# Side-chain substitutions in a nanobody against a bacterial UPF0102 protein

A glycine set within a helix was the most distinctive residue of this site, a spot with no side chain among leucines, alanines and charged neighbours. It belonged to the target, the bacterial UPF0102 protein E6J67_15185, where the site also took in a loop and a short strand. Every structure and binding outcome described here was computed by prediction, and none was measured.

Target sequence: MTKARFGALGEEAAAGLLRAGGYRIVARNHRCRLGEVDIIAERGELLVFVEVRTRATSLFGSPEETVDPRKQRRVIAAARDYLAHRGGRGKAARFDVIAVVDGPQGPALTHFENAFDV

Starting nanobody (VHH): QVQLVESGGGLVQAGASLRLSCAASGSLDGVRILYMGWYRQAPGKQRELVAAINTDSGSTNYADSVKGRFTISRDRAKNMVYLQMNSLKPEDTAVYYCNFIFKRFDIYFASWGQGTQVTVSS

The two are predicted to dock like this:
């Protein structure tokens, strides 16, 4: 499986994991001048901005543990843009990471809630 | 290892029906299937969700383009998911993939089938 195909399937798998957890996907690949976020999902009064991290293997610098500060700023900027223009007023905001690692069973997924703060 | 096998694709005329099936097989010890779905991919397009069902609650999710024409269902005992496709249109032409989200030993996994071709001629 190519890296590009694995990345695309990983993002779809992450969306599936969110749906299985009772989230509704409200946007994908939201972009603005200053950043982007892979998935925006809601559950009740919670609006979650999700970065999907895909790797063939998860070794040093594990994606599930940290997100680069520049990437965090880009996700936060995209979240602010979404809230300003699309809604979500009055909902709590949360920033999550879903790590996707290729393996013998197919993609393995880990959902890190509250992976970083504003 | 969990393996998914799709069946039921084919070439049909517009207005016809098809029923897709997908079975999970292989080593299922310790596997809890949480979510089952059908995706499709037409040439030159991205893979898109068609329908999905939560295994426990039975809650369903459909793409707007298939609402009222397609029905997803599952057989929990057999670890199977089905897609009844009625009133087929040429724009439904795609490779259809089943997808399971499952948990084993507190790790979540996604598994994909190899796909089955559905071709709808006018």
């Amino acid at each position: 499986m190519t890296k590009a195909r694995f990345g695309a399937l990983g993002e779809e798998a992450a969306a599936g994991l969110l749906r299985a957890g009772g989230y509704r996907i409200v946007a994908r690949n939201h972009r603005c001048r200053l950043g982007e976020v892979d998935i925006i999902a809601e559950r009740g009064e919670l609006l979650v901005f999700v970065e999907v991290r895909t790797r063939a293997t998860s070794l040093f610098g594990s994606p599930e543990e940290t997100v680069d500060p520049r990437k965090q700023r880009r996700v936060i900027a995209a979240a602010r843009d979404y809230l300003a223009h699309r809604g979500g007023r009055g909902k709590a905001a949360r920033f999550d990471v879903i790590a996707v690692v290729d393996g013998p069973q197919g993609p393995a997924l880990t959902h890190f809630e509250n992976a970083f703060d504003v | 290892q969990v393996q998914l096998v799709e069946s039921g694709g084919g070439l049909v005329q517009a207005g016809a029906s098809l029923r897709l099936s997908c079975a999970a097989s292989g080593s299922l010890d310790g596997v809890r299937i949480l979510y089952m779905g059908w995706y499709r991919q037409a040439p030159g397009k991205q893979r898109e969700l068609v329908a999905a069902i939560n295994t426990d609650s039975g809650s369903t999710n459909y793409a707007d383009s298939v609402k009222g024409r397609f029905t997803i269902s599952r057989d929990r005992a057999k670890n199977m998911v089905y897609l009844q496709m009625n009133s087929l249109k040429p724009e439904d032409t795609a490779v259809y993939y089943c997808n399971f989200i499952f948990k084993r030993f507190d790790i979540y996994f996604a598994s994909w089938g190899q796909g089955t071709q559905v071709t709808v001629s006018s």

Numbering ran sequentially along each chain. The binder's CDR3 lay beside the target strand, with backbone hydrogen bonds from binder Y108 to target L109 and from binder A110 to target P107. Along the helix, binder I101 covered the glycine, target G16, and its neighbour L17, while binder Y35 met target R19 and A20. Framework residues Y39, R47, L49 and W112 added contacts with target L9, E12 and R19.

Each candidate was compared with the working design, the best so far, which at first was the starting nanobody.

## Y to T at position 108 and F to L at position 109

Against the target, this candidate was predicted to perform far worse than the working design. In CDR3, Y108 had rested on target L17 and L109, and F109 on target Q105 and A108. With both rings gone, the binder could not be placed reliably. Lost hydrophobic cover was a plausible cause, but the two substitutions could not be judged separately.

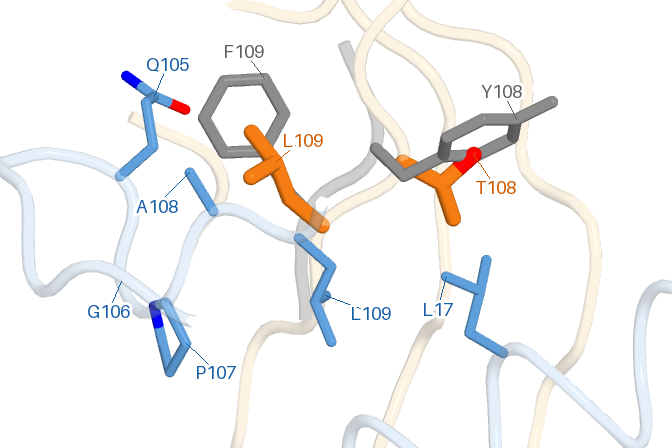
Y to T at 108 and F to L at 109, laid onto the earlier pose, with old side chains gray, new ones orange, and target residues including L17, Q105 and L109 blue. Each close-up shows one of several predicted models, with close polar atoms joined by dashes; the text follows the consensus of the predictions, so the two can differ.

## Y to E at position 35 and A to L at position 110

What this pair did to predicted binding was reduce it sharply. Y35 in CDR1 had lain against target R19 and A20, and A110 in CDR3 had bonded through its backbone to target P107. No dependable complex emerged. Leucine may have been too bulky where the backbones met, although that change was not isolated.

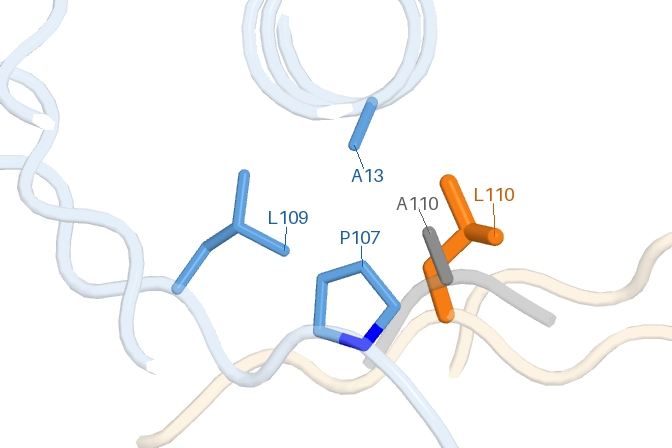
A to L at 110, with target A13, P107 and L109.

## Y to R at position 35 and F to V at position 109

Relative to the working design, these substitutions greatly weakened the modelled association. Their contacts could not be established. Arginine brought a positive charge to a position facing target R19, and valine removed the ring that had covered target Q105 and A108. Repulsion, lost packing or both could have been responsible.

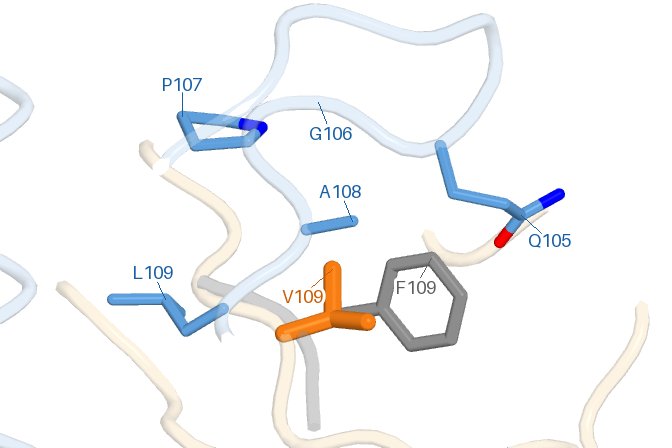
F to V at 109, laid onto the earlier pose, with target Q105 through L109.

## R to Q at position 104

This substitution was essentially neutral for predicted binding. R104 in CDR3 had hydrogen-bonded to target Q105, and glutamine did the same, suggesting that the contact needed a polar group but no charge. The working design kept arginine.

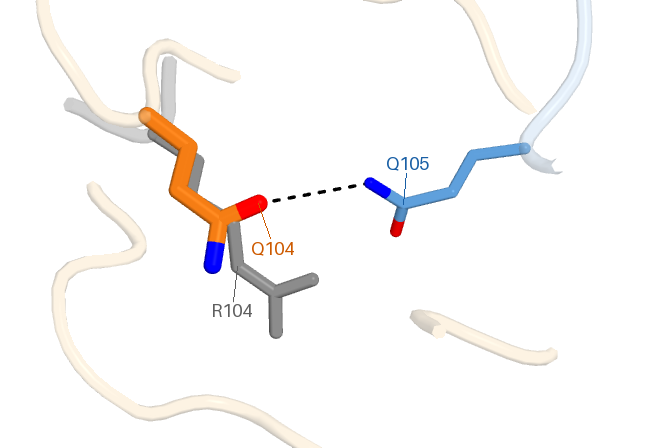
R to Q at 104, with target Q105.

## I to Y at position 101 and F to P at position 102

Had this pair been adopted, the target would have been held far more weakly, by prediction. In CDR3, I101 had fitted against target G16 and L17, whereas F102 had only grazed target Q105. The candidate found no convincing placement. Tyrosine might have crowded the helix, and proline, which restricts the backbone, might have distorted the binder's loop.

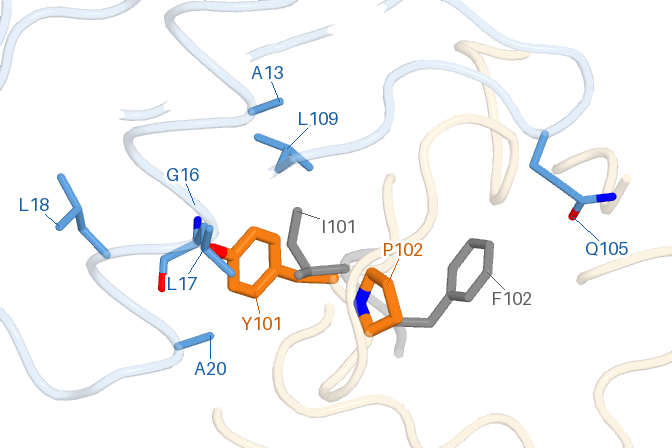
I to Y at 101 and F to P at 102, laid onto the earlier pose, with target residues including G16, L17 and Q105.

## Y to F at position 35 and I to V at position 101

Against the target, this form was computed to perform far worse than the working design. It removed only a hydroxyl from the residue facing target R19 and A20, and one carbon from the residue over target G16 and L17. Even so, the binding arrangement became uncertain, leaving no contacts to explain so large an effect.

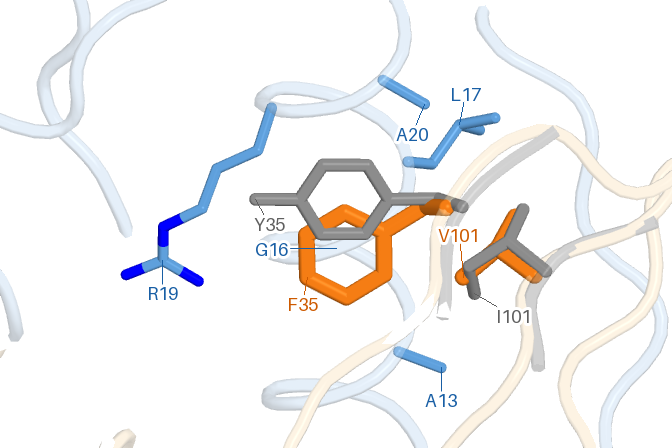
Y to F at 35 and I to V at 101, with target A13, G16, L17, R19 and A20.

## N to G at position 61 and R to Y at position 104

The effect of this candidate on predicted binding was to reduce it. N61 in CDR2 had brushed target R19, and R104 had bonded to target Q105, but neither replacement kept a consistent contact. Binder Q1 also lost its hydrogen bond to the backbone of target P104. New contacts from binder I107 to target L59 and F60 apparently did not make up for the missing bonds.

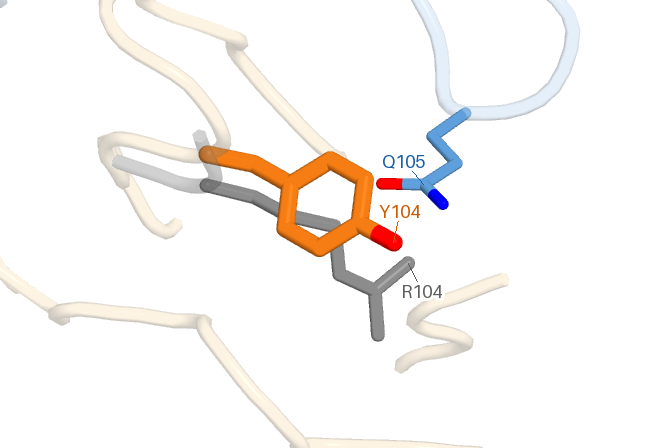
R to Y at 104, with target Q105.

## Y to P at position 35 and R to K at position 104

Relative to the working design, this pair severely weakened the computed association. The old residues had engaged target R19, A20 and Q105, and the new ones could not be located with confidence. Lysine preserved the charge at 104, so proline, which removed both an aromatic ring and a backbone hydrogen-bond donor, was the likelier cause, though an unproven one.

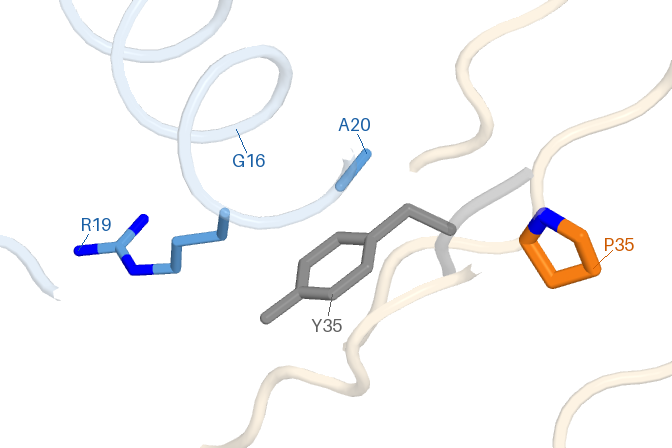
Y to P at 35, with target G16, R19 and A20.

## F to Y at position 109

This substitution was favorable for predicted binding. Tyrosine lay against target Q105 and A108, just as phenylalanine had, so the contacts did not explain the gain. Its hydroxyl may have suited the partly polar surroundings, although no new hydrogen bond appeared. The candidate became the working design.

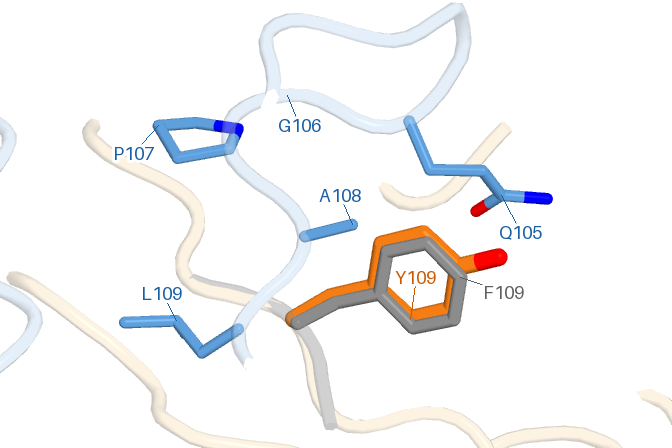
F to Y at 109, with target Q105 through L109.

## I to L at position 101

With this substitution, the target was expected to be held much more weakly. In the working design I101 sat on target G16. Leucine met target L17 instead, and binder A110 lost a contact with target A13. Because the two side chains are isomers, the result pointed to shape: isoleucine branches nearer the backbone and may have fitted better over the glycine.

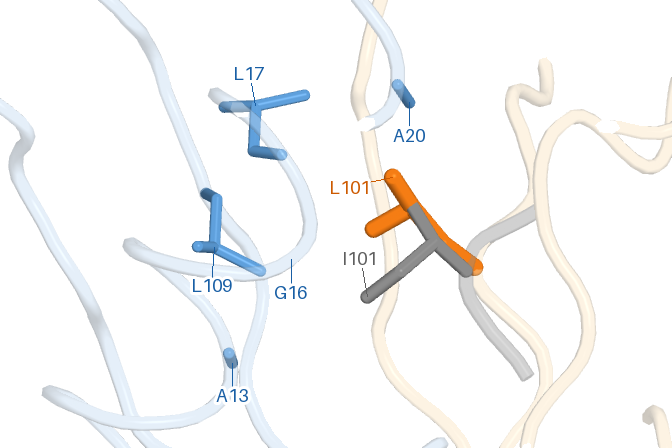
I to L at 101, with target A13, G16, L17, A20 and L109.

## I to T at position 101

Against the target, the threonine form was predicted to perform worse than the working design. It too exchanged target G16 for L17, but at a smaller cost than leucine. Threonine shares isoleucine's early branch, which perhaps preserved some of the fit despite its shorter, more polar side chain. Isoleucine stayed.

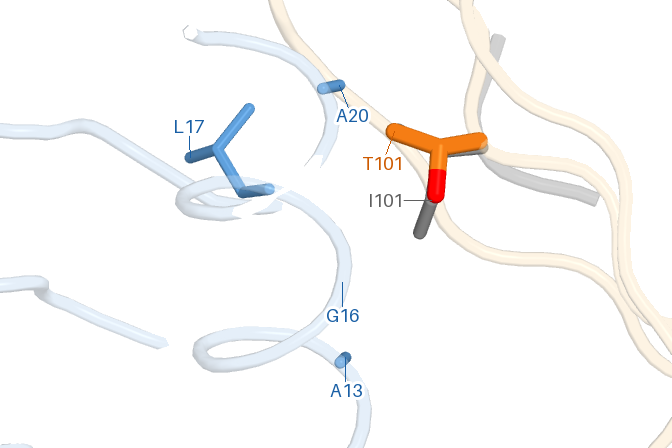
I to T at 101, with target A13, G16, L17 and A20.

## F to T at position 102 and I to V at position 107

What these CDR3 substitutions did to modelled binding was lower it. Threonine gave up a faint contact with target Q105. Valine skimmed target A108, as isoleucine had, and also target L109. Elsewhere, binder Y39 left target E12, and binder R104 lost its bond to target Q105. Residues with little direct contact may therefore have helped to position others.

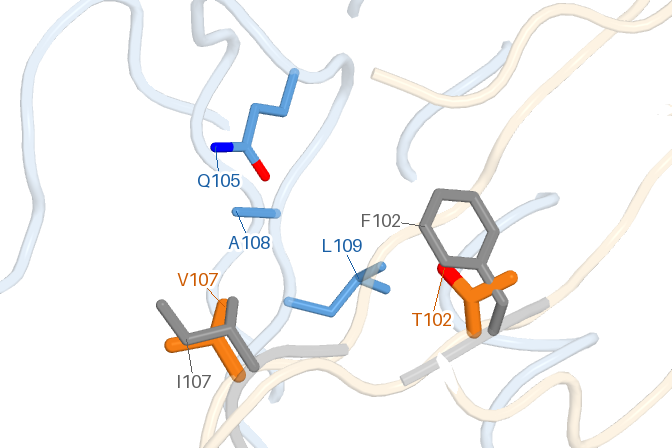
I to V at 107 and F to T at 102, with target Q105, A108 and L109.

## F to T at position 102 and A to V at position 110

Relative to the working design, this combination greatly weakened the predicted association. F102 had scarcely reached target Q105, but A110 had nestled against target A13 while bonding to the backbone of target P107. No reliable complex was obtained. The drop exceeded that of the previous candidate, which also carried T102, hinting that valine fitted poorly at 110.

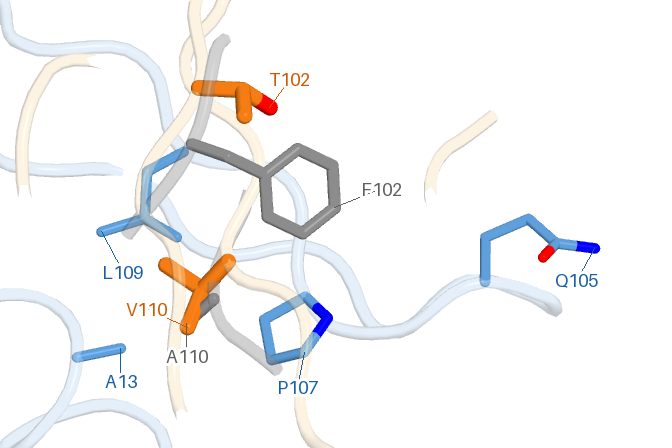
A to V at 110 and F to T at 102, with target A13, Q105, P107 and L109.

## F to L at position 102 and Y to E at position 108

This pair was strongly unfavorable for computed binding. The binder's position was left unresolved. F102 had offered little contact, whereas Y108 had covered target L17 and L109. A carboxylate would be poorly accommodated against two leucines, making it a reasonable suspect, though a contribution from position 102 could not be excluded.

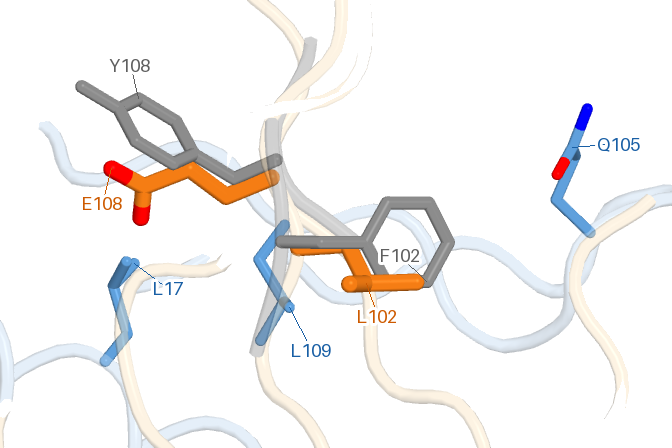
Y to E at 108 and F to L at 102, laid onto the earlier pose, with target L17, Q105 and L109.

## I to Q at position 107 and Y to L at position 109

With these substitutions adopted, the target was predicted to be held more tightly. Glutamine settled against target A108, which isoleucine had hardly reached, and leucine kept tyrosine's contacts with target Q105 and A108. Contact with target A13 passed from binder A110 to binder I101. Fuller packing at 107 may have helped, but neither substitution was tested alone. Both entered the working design.

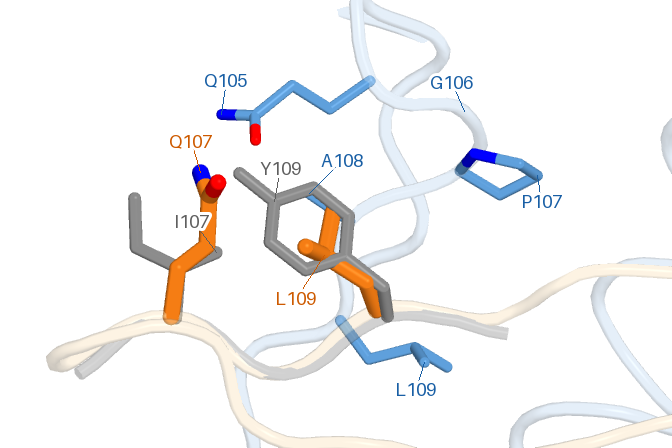
Y to L at 109 and I to Q at 107, with target Q105 through L109.

## Y to E at position 35 and L to Y at position 109

Against the target, this candidate performed better in the predictions than the working design. Y35 had spread over target G16, R19 and A20, whereas glutamate lay along R19 and formed a salt bridge with it. The restored Y109 kept the contacts with target Q105 and A108. Binder Y39 gained a hydrogen bond to target R19, and binder Q107 gained one to the backbone of target L109, while binder N54 lost one to the backbone of target A20.

Charge pairing was an attractive explanation, but tyrosine could also have contributed. Both substitutions were carried forward. The result also suggested that the earlier pairing of E35 with L110 had suffered from its leucine.

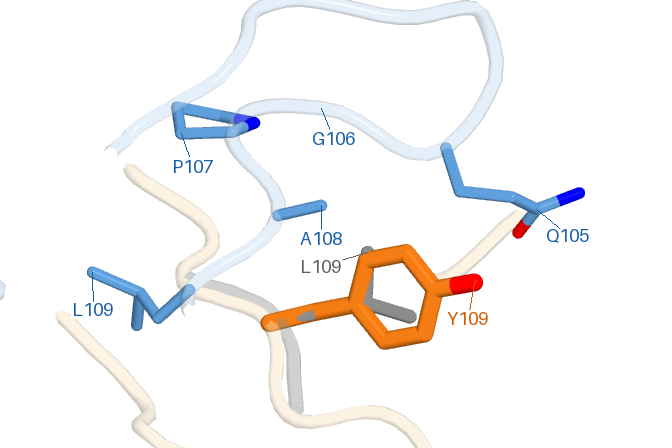
L to Y at 109, with target Q105 through L109.

## A to F at position 110

The effect of this substitution on predicted binding was a steep reduction. Phenylalanine kept alanine's backbone bond to target P107 and added contacts with target E12, A13 and P107. Binder V2, N54 and F102 gained contacts too. Along the target helix, however, binder R47, I101 and W112 parted from L9, A13 and E12, respectively. The ring seemed to act as a wedge, making its own contacts at its neighbours' expense. Alanine stayed.

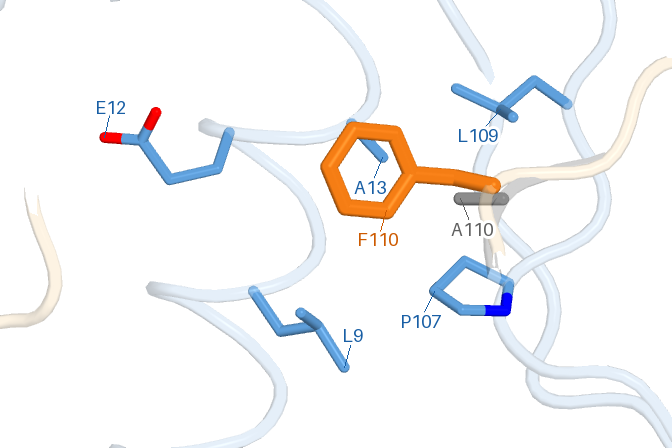
A to F at 110, with target L9, E12, A13, P107 and L109.

## F to W at position 102

Relative to the working design, this substitution did not appreciably alter the modelled association. F102 had made no lasting target contact in this design, and tryptophan only brushed target Q105. That glutamine gained a hydrogen bond from the backbone of binder Q1 and lost the one from binder R104, possibly an even trade. Phenylalanine was retained.

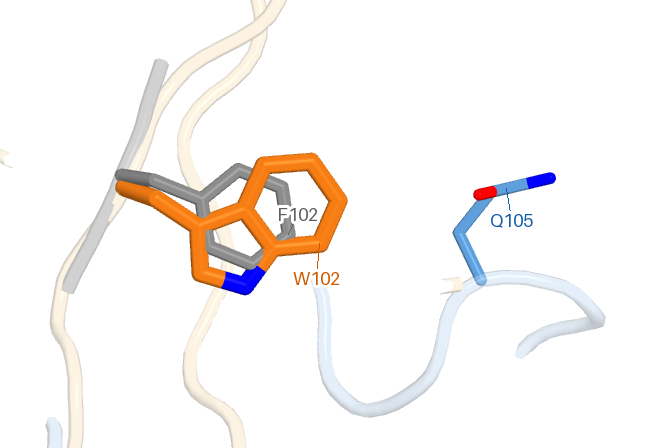
F to W at 102, with target Q105.

## The resulting design and the target's preferences

The best design overall came from the candidate with Y to E at position 35 and L to Y at position 109. Its net changes from the start were Y to E at 35, I to Q at 107 and F to Y at 109. It was predicted to bind far better than the starting nanobody, with a confidently modelled interface.

Final sequence: QVQLVESGGGLVQAGASLRLSCAASGSLDGVRILEMGWYRQAPGKQRELVAAINTDSGSTNYADSVKGRFTISRDRAKNMVYLQMNSLKPEDTAVYYCNFIFKRFDQYYASWGQGTQVTVSS

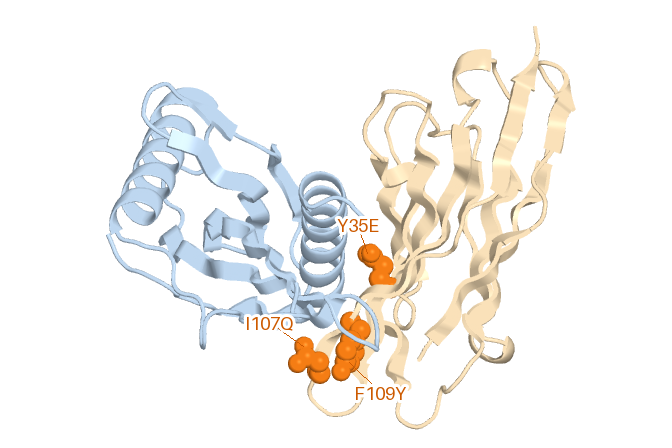
The whole final complex, with the target pale blue, the binder pale orange, and side chains that differ from the start as orange spheres.

Along the target strand, the predictions favored a CDR3 paired through its backbone at binder positions 108 and 110, with Y108 covering target L17 and L109 and a small alanine at 110. Glutamine at binder 107 supplied both packing and a hydrogen bond. At binder 109, tyrosine outperformed phenylalanine, although leucine also served alongside Q107. At binder 104, either arginine or glutamine could bond to target Q105.

Along the helix, the predictions favored isoleucine at binder 101, over target A13, G16 and L17. The preferred design also met target R19 with glutamate at binder 35 and a hydrogen bond from Y39, while binder W112 covered target L9 and E12.

The predictions argued against reshaping I101 or adding bulk at binder 110. On the less certain evidence of paired substitutions, they also discouraged arginine or proline at binder 35, threonine or proline at 102, tyrosine at 104, and a small polar or acidic residue at 108.